# A helical minibinder against a bacterial SH3 domain

The target is an SH3 domain-containing protein from Chloroflexota, and the sequence used here may be just one domain of it.

Target sequence: MHYRVVADHVRSHDNTICFERGESIRVEQPDARYPGWWWCTDRRGRSGRVHESYFEEEDYRFVAREDYDARELTVCAGEVVEALDVRGDWALCRNSARETGWVPLAKLAPVASC

Starting minibinder, 72 residues: MSEEEKQRILSKAKEIFEIILKLVKKNPEWGKFYFWQLLRVIGLLLGGDKEARRIANRMRIEMKEALERAAQ

Backbone model:
Amino acid sequence: MHYRVVADHVRSHDNTICFERGESIRVEQPDARYPGWWWCTDRRGRSGRVHESYFEEEDYRFVAREDYDARELTVCAGEVVEALDVRGDWALCRNSARETGWVPLAKLAPVASC
Amino acid sequence: MSEEEKQRILSKAKEIFEIILKLVKKNPEWGKFYFWQLLRVIGLLLGGDKEARRIANRMRIEMKEALERAAQ
Repeated sequence: MHYRVVADHVRSHDNTICFERGESIRVEQPDARYPGWWWCTDRRGRSGRVHESYFEEEDYRFVAREDYDARELTVCAGEVVEALDVRGDWALCRNSARETGWVPLAKLAPVASC
Repeated sequence: MSEEEKQRILSKAKEIFEIILKLVKKNPEWGKFYFWQLLRVIGLLLGGDKEARRIANRMRIEMKEALERAAQ
């Protein structure tokens, strides 16, 4: 699905949490703005937002259900991006340079269906 | 750890869990987070104990139902 960027988004920080399916993570607190998103820390000490669909509590621990990278994509208003996935109020987007990252849905508008 | 200490821990965990269930109605996100912290404490103190695991599993089922109701 394609979206047009309706407001600039700048990556909020670098060196964000990244993990593979089956890895343990720490869930630190709910995100204050985005329901369903949690601040988490990976085994290397990197932190970032993770949607709850990417992990589960099992045997008193949190385990990744899927590979995940919290990297955000910097985009400018007017750009067209492809949404690869949508979780909560964020979309995993790919730009024309084939770079990928998360963008808030509030900054995107659907392009007419293909 | 003595059986008396274990039962005391489980009794207090159940009391805390009831409070968390009430909080879920007002704030599901923080209620869920506090429940996860309770599970962590149970796991740290009683992680190998089969009775504790059974009680924790009942709590997981009750929490899932409480969160579903709060989402309606």

The site lies across several strands and loops of the target. It includes the aromatic residues Trp38, Phe55, Tyr60 and Phe62, the nonpolar Val27 and Pro30, and the acidic Glu52, Glu57 and Asp59. The binder faces it with its second and third helices.

All structures and outcomes here come from computation, and none from measurement. Each variant carries one swap in the binder and is compared with the working design, the best one up to that point.

## Helix 3 and the surface around the target's Tyr60

For this binder, I61R in helix 3 is predicted to be roughly binding-neutral. Neither isoleucine nor arginine keeps a steady contact with the target, so the added charge apparently finds no partner. The starting sequence remains the working design.

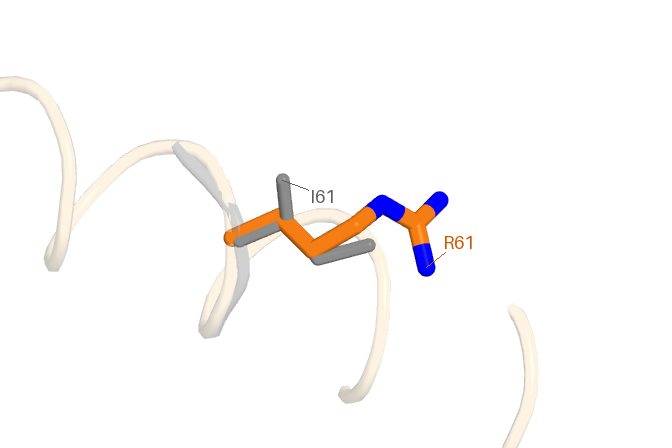
The binder's I61R swap, with the old side chain gray and the new one orange; target residues, blue in these close-ups, are too distant to appear. In every panel, a dashed line is a polar contact in that particular model; the text follows the consensus of the predictions, so the two can differ.

Judged against the working design, the L39Y variant's predicted hold on the target is far looser. Leu39, in helix 2, rests against the target's Glu57 and Tyr60, whereas the tyrosine variant cannot be placed on the target reliably. A large, rigid ring may not fit the space leucine fills.

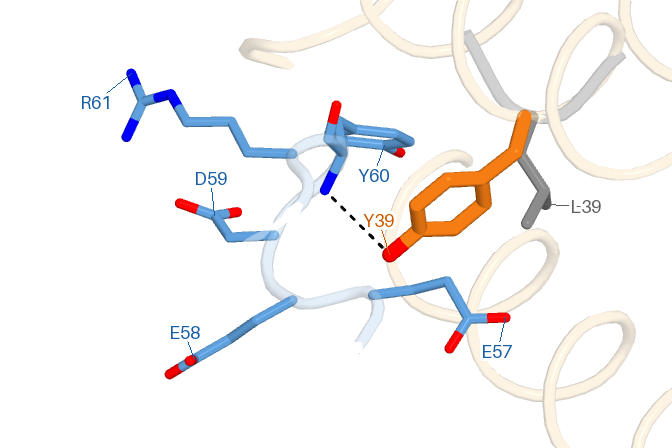
L39Y, with the target's Glu57, Asp59, Tyr60 and their neighbors.

All told, the L39I variant is expected to bind more weakly. Isoleucine still touches the target's Glu57 and Tyr60, so the contacts do not explain the loss. It matches leucine in size but branches nearer the backbone, which suggests that shape matters here as well as bulk. Leu39 stays.

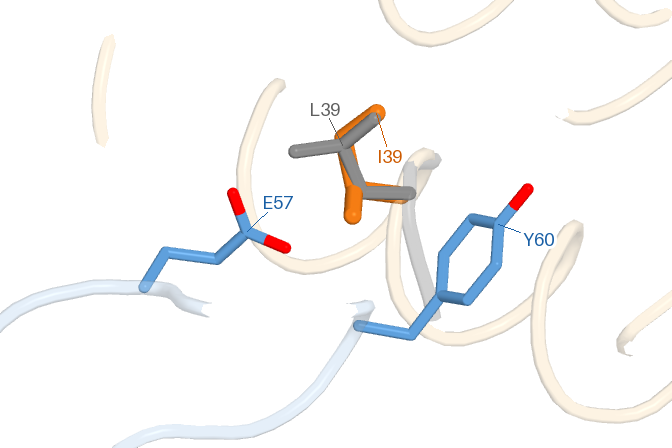
L39I beside the target's Glu57 and Tyr60.

## The Trp38 and Glu57 sides of the site

Set the F33Y variant beside the working design, and the two are predicted to bind about the same. In helix 2, Phe33 lies against the target's Glu28, Gln29, Pro30 and Trp38, and tyrosine does likewise. The shared ring seems to do the work, and the hydroxyl adds no evident benefit, so phenylalanine is kept.

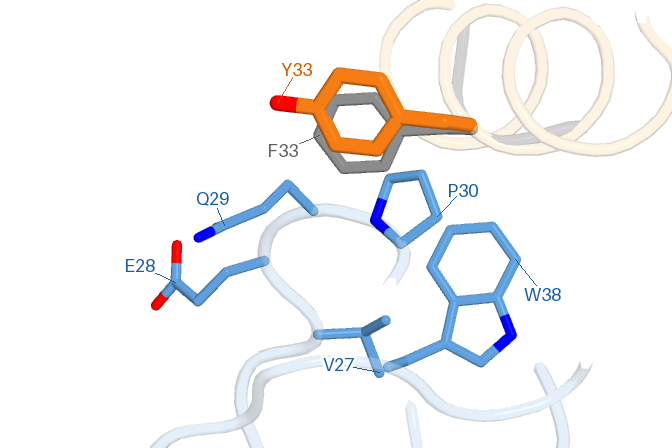
F33Y, with the target's Glu28, Gln29, Pro30 and Trp38.

In this binder, R60K is predicted to hinder binding. Arg60, in helix 3, forms a salt bridge with the target's Glu57. Lysine preserves that bridge, but the binder's Leu39 loses contact with the target's Tyr60. Arginine's longer reach and broad guanidinium group may allow the charges to pair without disturbing nearby packing.

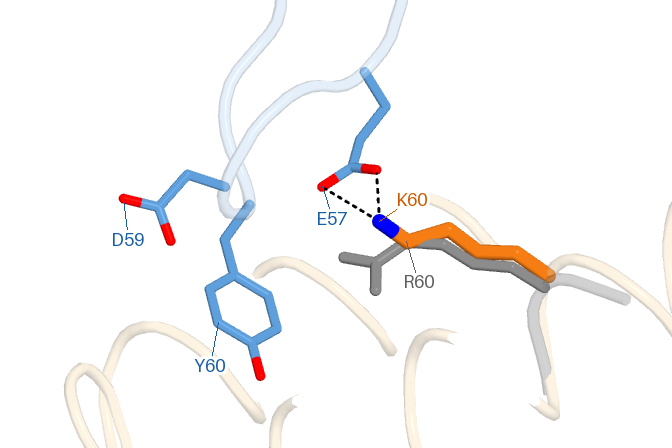
R60K, with the target's Glu57, Asp59 and Tyr60.

Compared with the working design, the A52N variant has a far looser modelled grip. The binder's Ala52, in helix 3, only grazes the target's Tyr60, yet with asparagine there the complex has no dependable predicted arrangement. A light contact may mark a spot with little spare room.

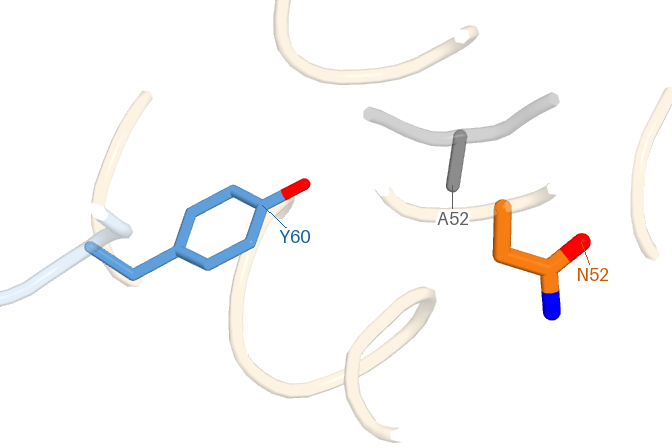
A52N superposed on the working design, near the target's Tyr60.

Overall, the A52E variant is computed to bind far more weakly. Alanine's glancing contact with the target's Tyr60 again gives way to an uncertain placement of the whole binder. Since neutral asparagine also fares badly, charge alone is an unlikely cause; added bulk or polarity fits both results. Ala52 is retained.

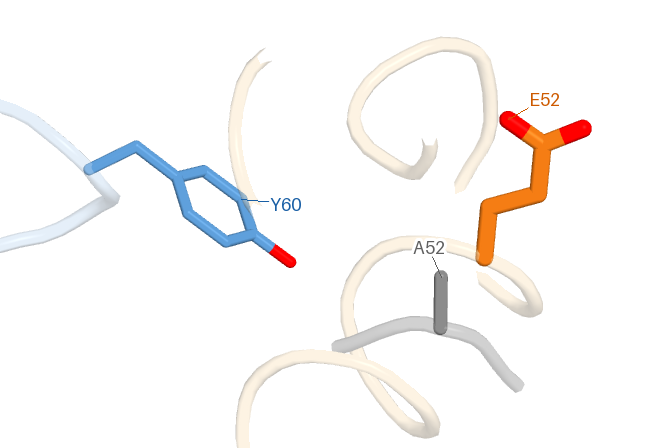
A52E superposed on the working design, near the target's Tyr60.

Between the F33R variant and the working design, the variant is the weaker predicted binder. Arginine still reaches the target's Glu28, Pro30 and Trp38 and adds a hydrogen bond to the Glu28 backbone, but it loses phenylalanine's contact with Gln29. The new bond apparently cannot make up for a flat aromatic face.

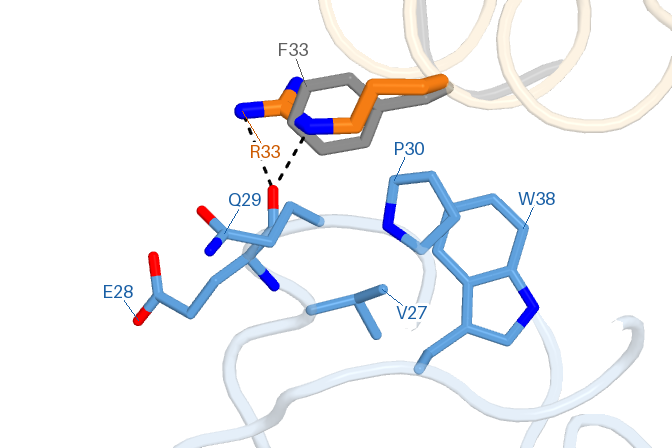
F33R, with the target's Glu28, Gln29, Pro30 and Trp38.

For this binder, R60L is expected to hinder binding. Leucine cannot form arginine's salt bridge and only brushes the target's Glu57. The binder's Arg53 switches its own bridge from Asp59 to Glu57 and gains a backbone hydrogen bond to Tyr60, while the binder's Glu29 meets the target's Pro30. However, the binder's Leu39 loses both Glu57 and Tyr60. As with lysine, the cost may lie partly in this disturbed packing, and Arg60 stays.

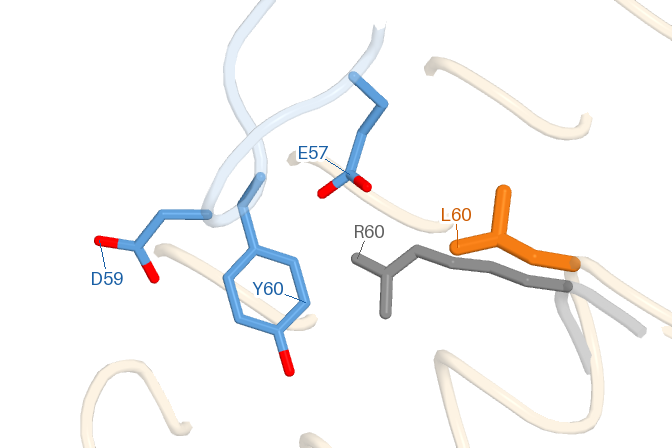
R60L, with the target's Glu57, Asp59 and Tyr60.

## Along helix 2

Measured against the working design in the prediction, the K32M variant's hold is far looser. Lys32 lies along the target's Trp38 and forms a salt bridge with the target's Glu52; with methionine, no convincing binding arrangement emerges. Methionine offers a similarly long, flexible chain without the charge, which points to the salt bridge as the important loss.

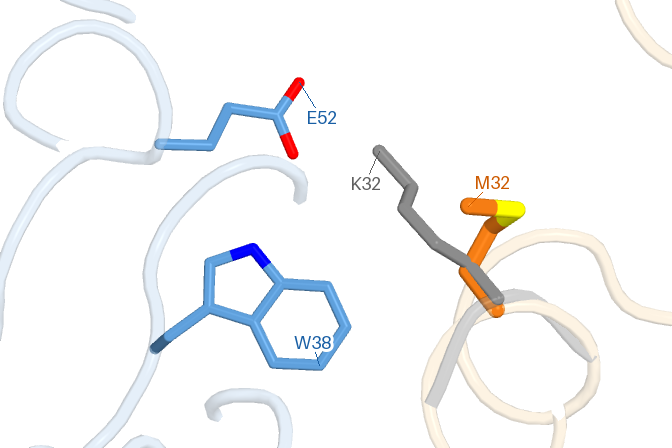
K32M superposed on the working design, with the target's Trp38 and Glu52.

All told, the R40L variant is predicted to bind more strongly. Arg40 has no lasting contact with the target, whereas leucine settles against the target's Phe62. A nonpolar side chain suits an aromatic neighbor, and probably extends the patch where the binder's Trp36 already meets that ring. R40L joins the working design.

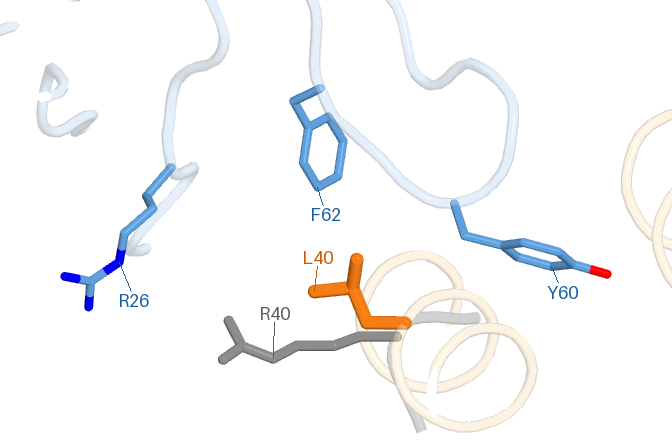
R40L, with the target's Arg26, Tyr60 and Phe62.

## Around the target's Pro30 and Gly36

The E29Q variant and the working design, which now carries Leu40, are expected to bind about equally. Glu29, in helix 2, hydrogen-bonds to the backbone of the target's Gly36. Glutamine keeps that bond, adds another to the Trp37 backbone, and lies against Pro30 and Trp38. The extra contacts bring no clear gain, perhaps because burying a polar amide has its own cost. The swap is not adopted.

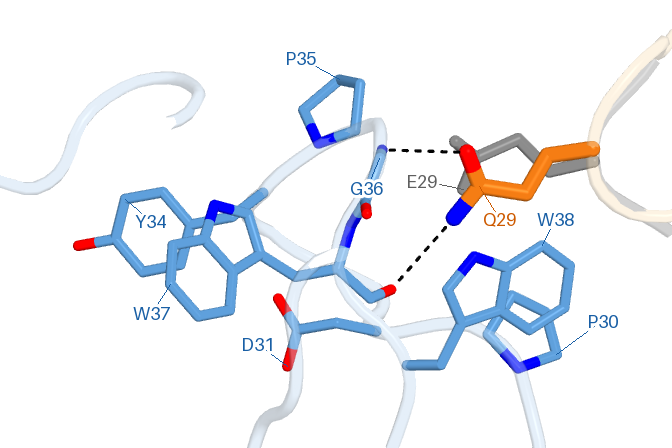
E29Q, with the target's Pro30, Gly36, Trp37 and Trp38.

In this binder, F33I is predicted to hinder binding severely. Phenylalanine's contacts with the target's Glu28, Gln29, Pro30 and Trp38 give way to a complex that cannot be modelled with confidence. With tyrosine tolerated and both arginine and isoleucine disfavored, the position seems to need an aromatic ring, and nonpolar character alone is not enough.

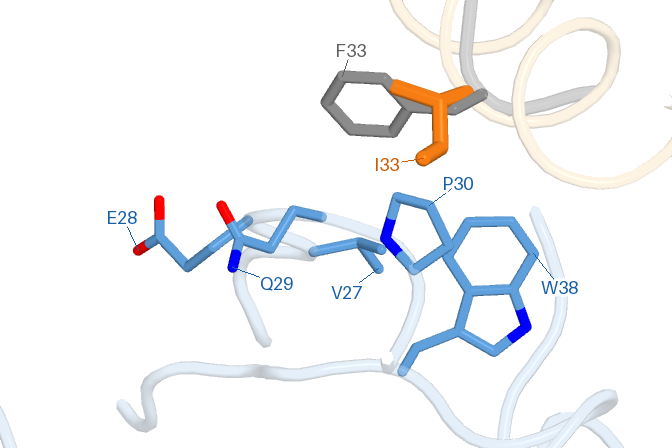
F33I superposed on the working design, with the target's Glu28, Gln29, Pro30 and Trp38.

Judged against the working design, the E29D variant's computed hold is far looser. Aspartate keeps glutamate's bond to the target's Gly36 backbone and touches Pro30 and Trp38, but its charge sits near the target's Glu52, as glutamate's does in the starting design. Helix 3 also readjusts: Arg60 lies against the target's Glu57 and Tyr60, Lys64 forms a salt bridge with Glu57, and Ala56 loses Tyr60. The shorter side chain may press its charge into a largely nonpolar spot, though the contacts do not settle the cause.

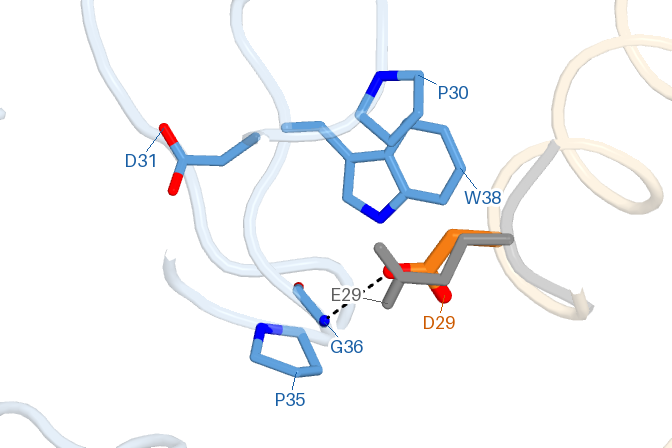
E29D, with the target's Pro30, Gly36 and Trp38.

Overall, the E29M variant is expected to bind more strongly. Methionine gives up glutamate's hydrogen bond and nestles against the target's Pro30, Gly36 and Trp38. Glutamine also removes the charge and reaches Pro30 and Trp38 without a clear gain, so the benefit likely comes from covering these surfaces with a nonpolar chain. E29M is carried forward.

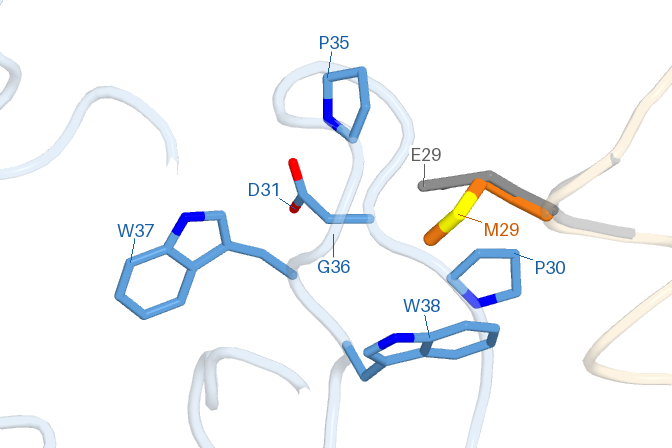
E29M, with the target's Pro30, Gly36 and Trp38.

Made on the working design with Met29 and Leu40, the F33R variant is predicted to bind far more weakly than its parent. The binder shifts on the target. Arginine keeps Trp38 but leaves phenylalanine's other partners, Glu28, Gln29 and Pro30, to form a salt bridge with the target's Glu52. The binder's Lys32 gains a bridge to Glu56, its Trp30 meets Pro35 and its Trp36 meets Glu52, while Met29 loses Pro30, Gly36 and Trp38. The new charge pairs seem a poor trade for the lost packing, and Phe33 stays.

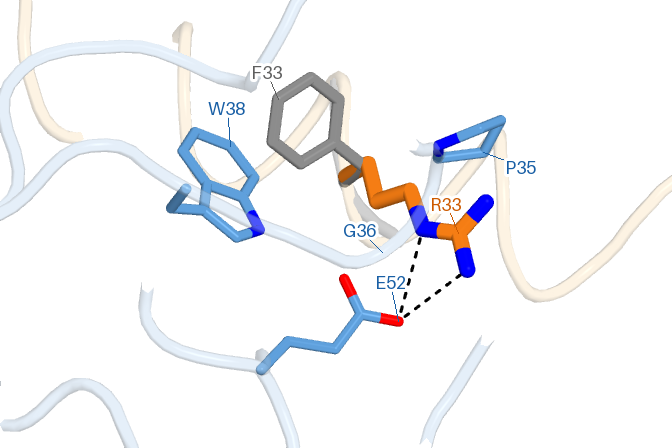
F33R with the previous binder superposed on the variant's position, near the target's Pro35, Gly36, Trp38 and Glu52.

## What the target wants from a binder

The best design combines R40L and E29M. It is predicted to bind far better than the starting design, with a confidently modelled interface.

Final sequence: MSEEEKQRILSKAKEIFEIILKLVKKNPMWGKFYFWQLLLVIGLLLGGDKEARRIANRMRIEMKEALERAAQ

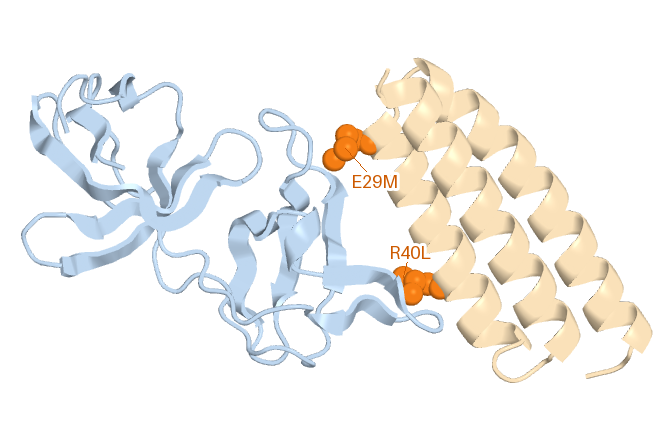
The final complex, with the target pale blue, the binder pale orange and the changed side chains, Met29 and Leu40, as orange spheres.

The predictions favor a largely nonpolar face on helix 2. Binder position 33 needs an aromatic ring, phenylalanine or tyrosine, against the target's Pro30 and Trp38, with methionine at 29 alongside. Leucine suits both position 39, against the target's Glu57 and Tyr60, and position 40, against Phe62. The binder's Trp36 spans the target's Val27, Trp38, Phe55 and Phe62, its Trp30 meets Pro30, and its Ile42 and Ala56 meet Tyr60, although no swap tests these positions.

The favored charges are the binder's Lys32, paired with the target's Glu52, and its Arg60, paired with Glu57. The predictions argue against methionine at 32, lysine or leucine at 60, aspartate at 29, arginine or isoleucine at 33, tyrosine or isoleucine at 39, and larger polar residues in place of the binder's Ala52. On this surface, they favor well-fitted nonpolar contact over new hydrogen bonds or salt bridges gained at the expense of packing.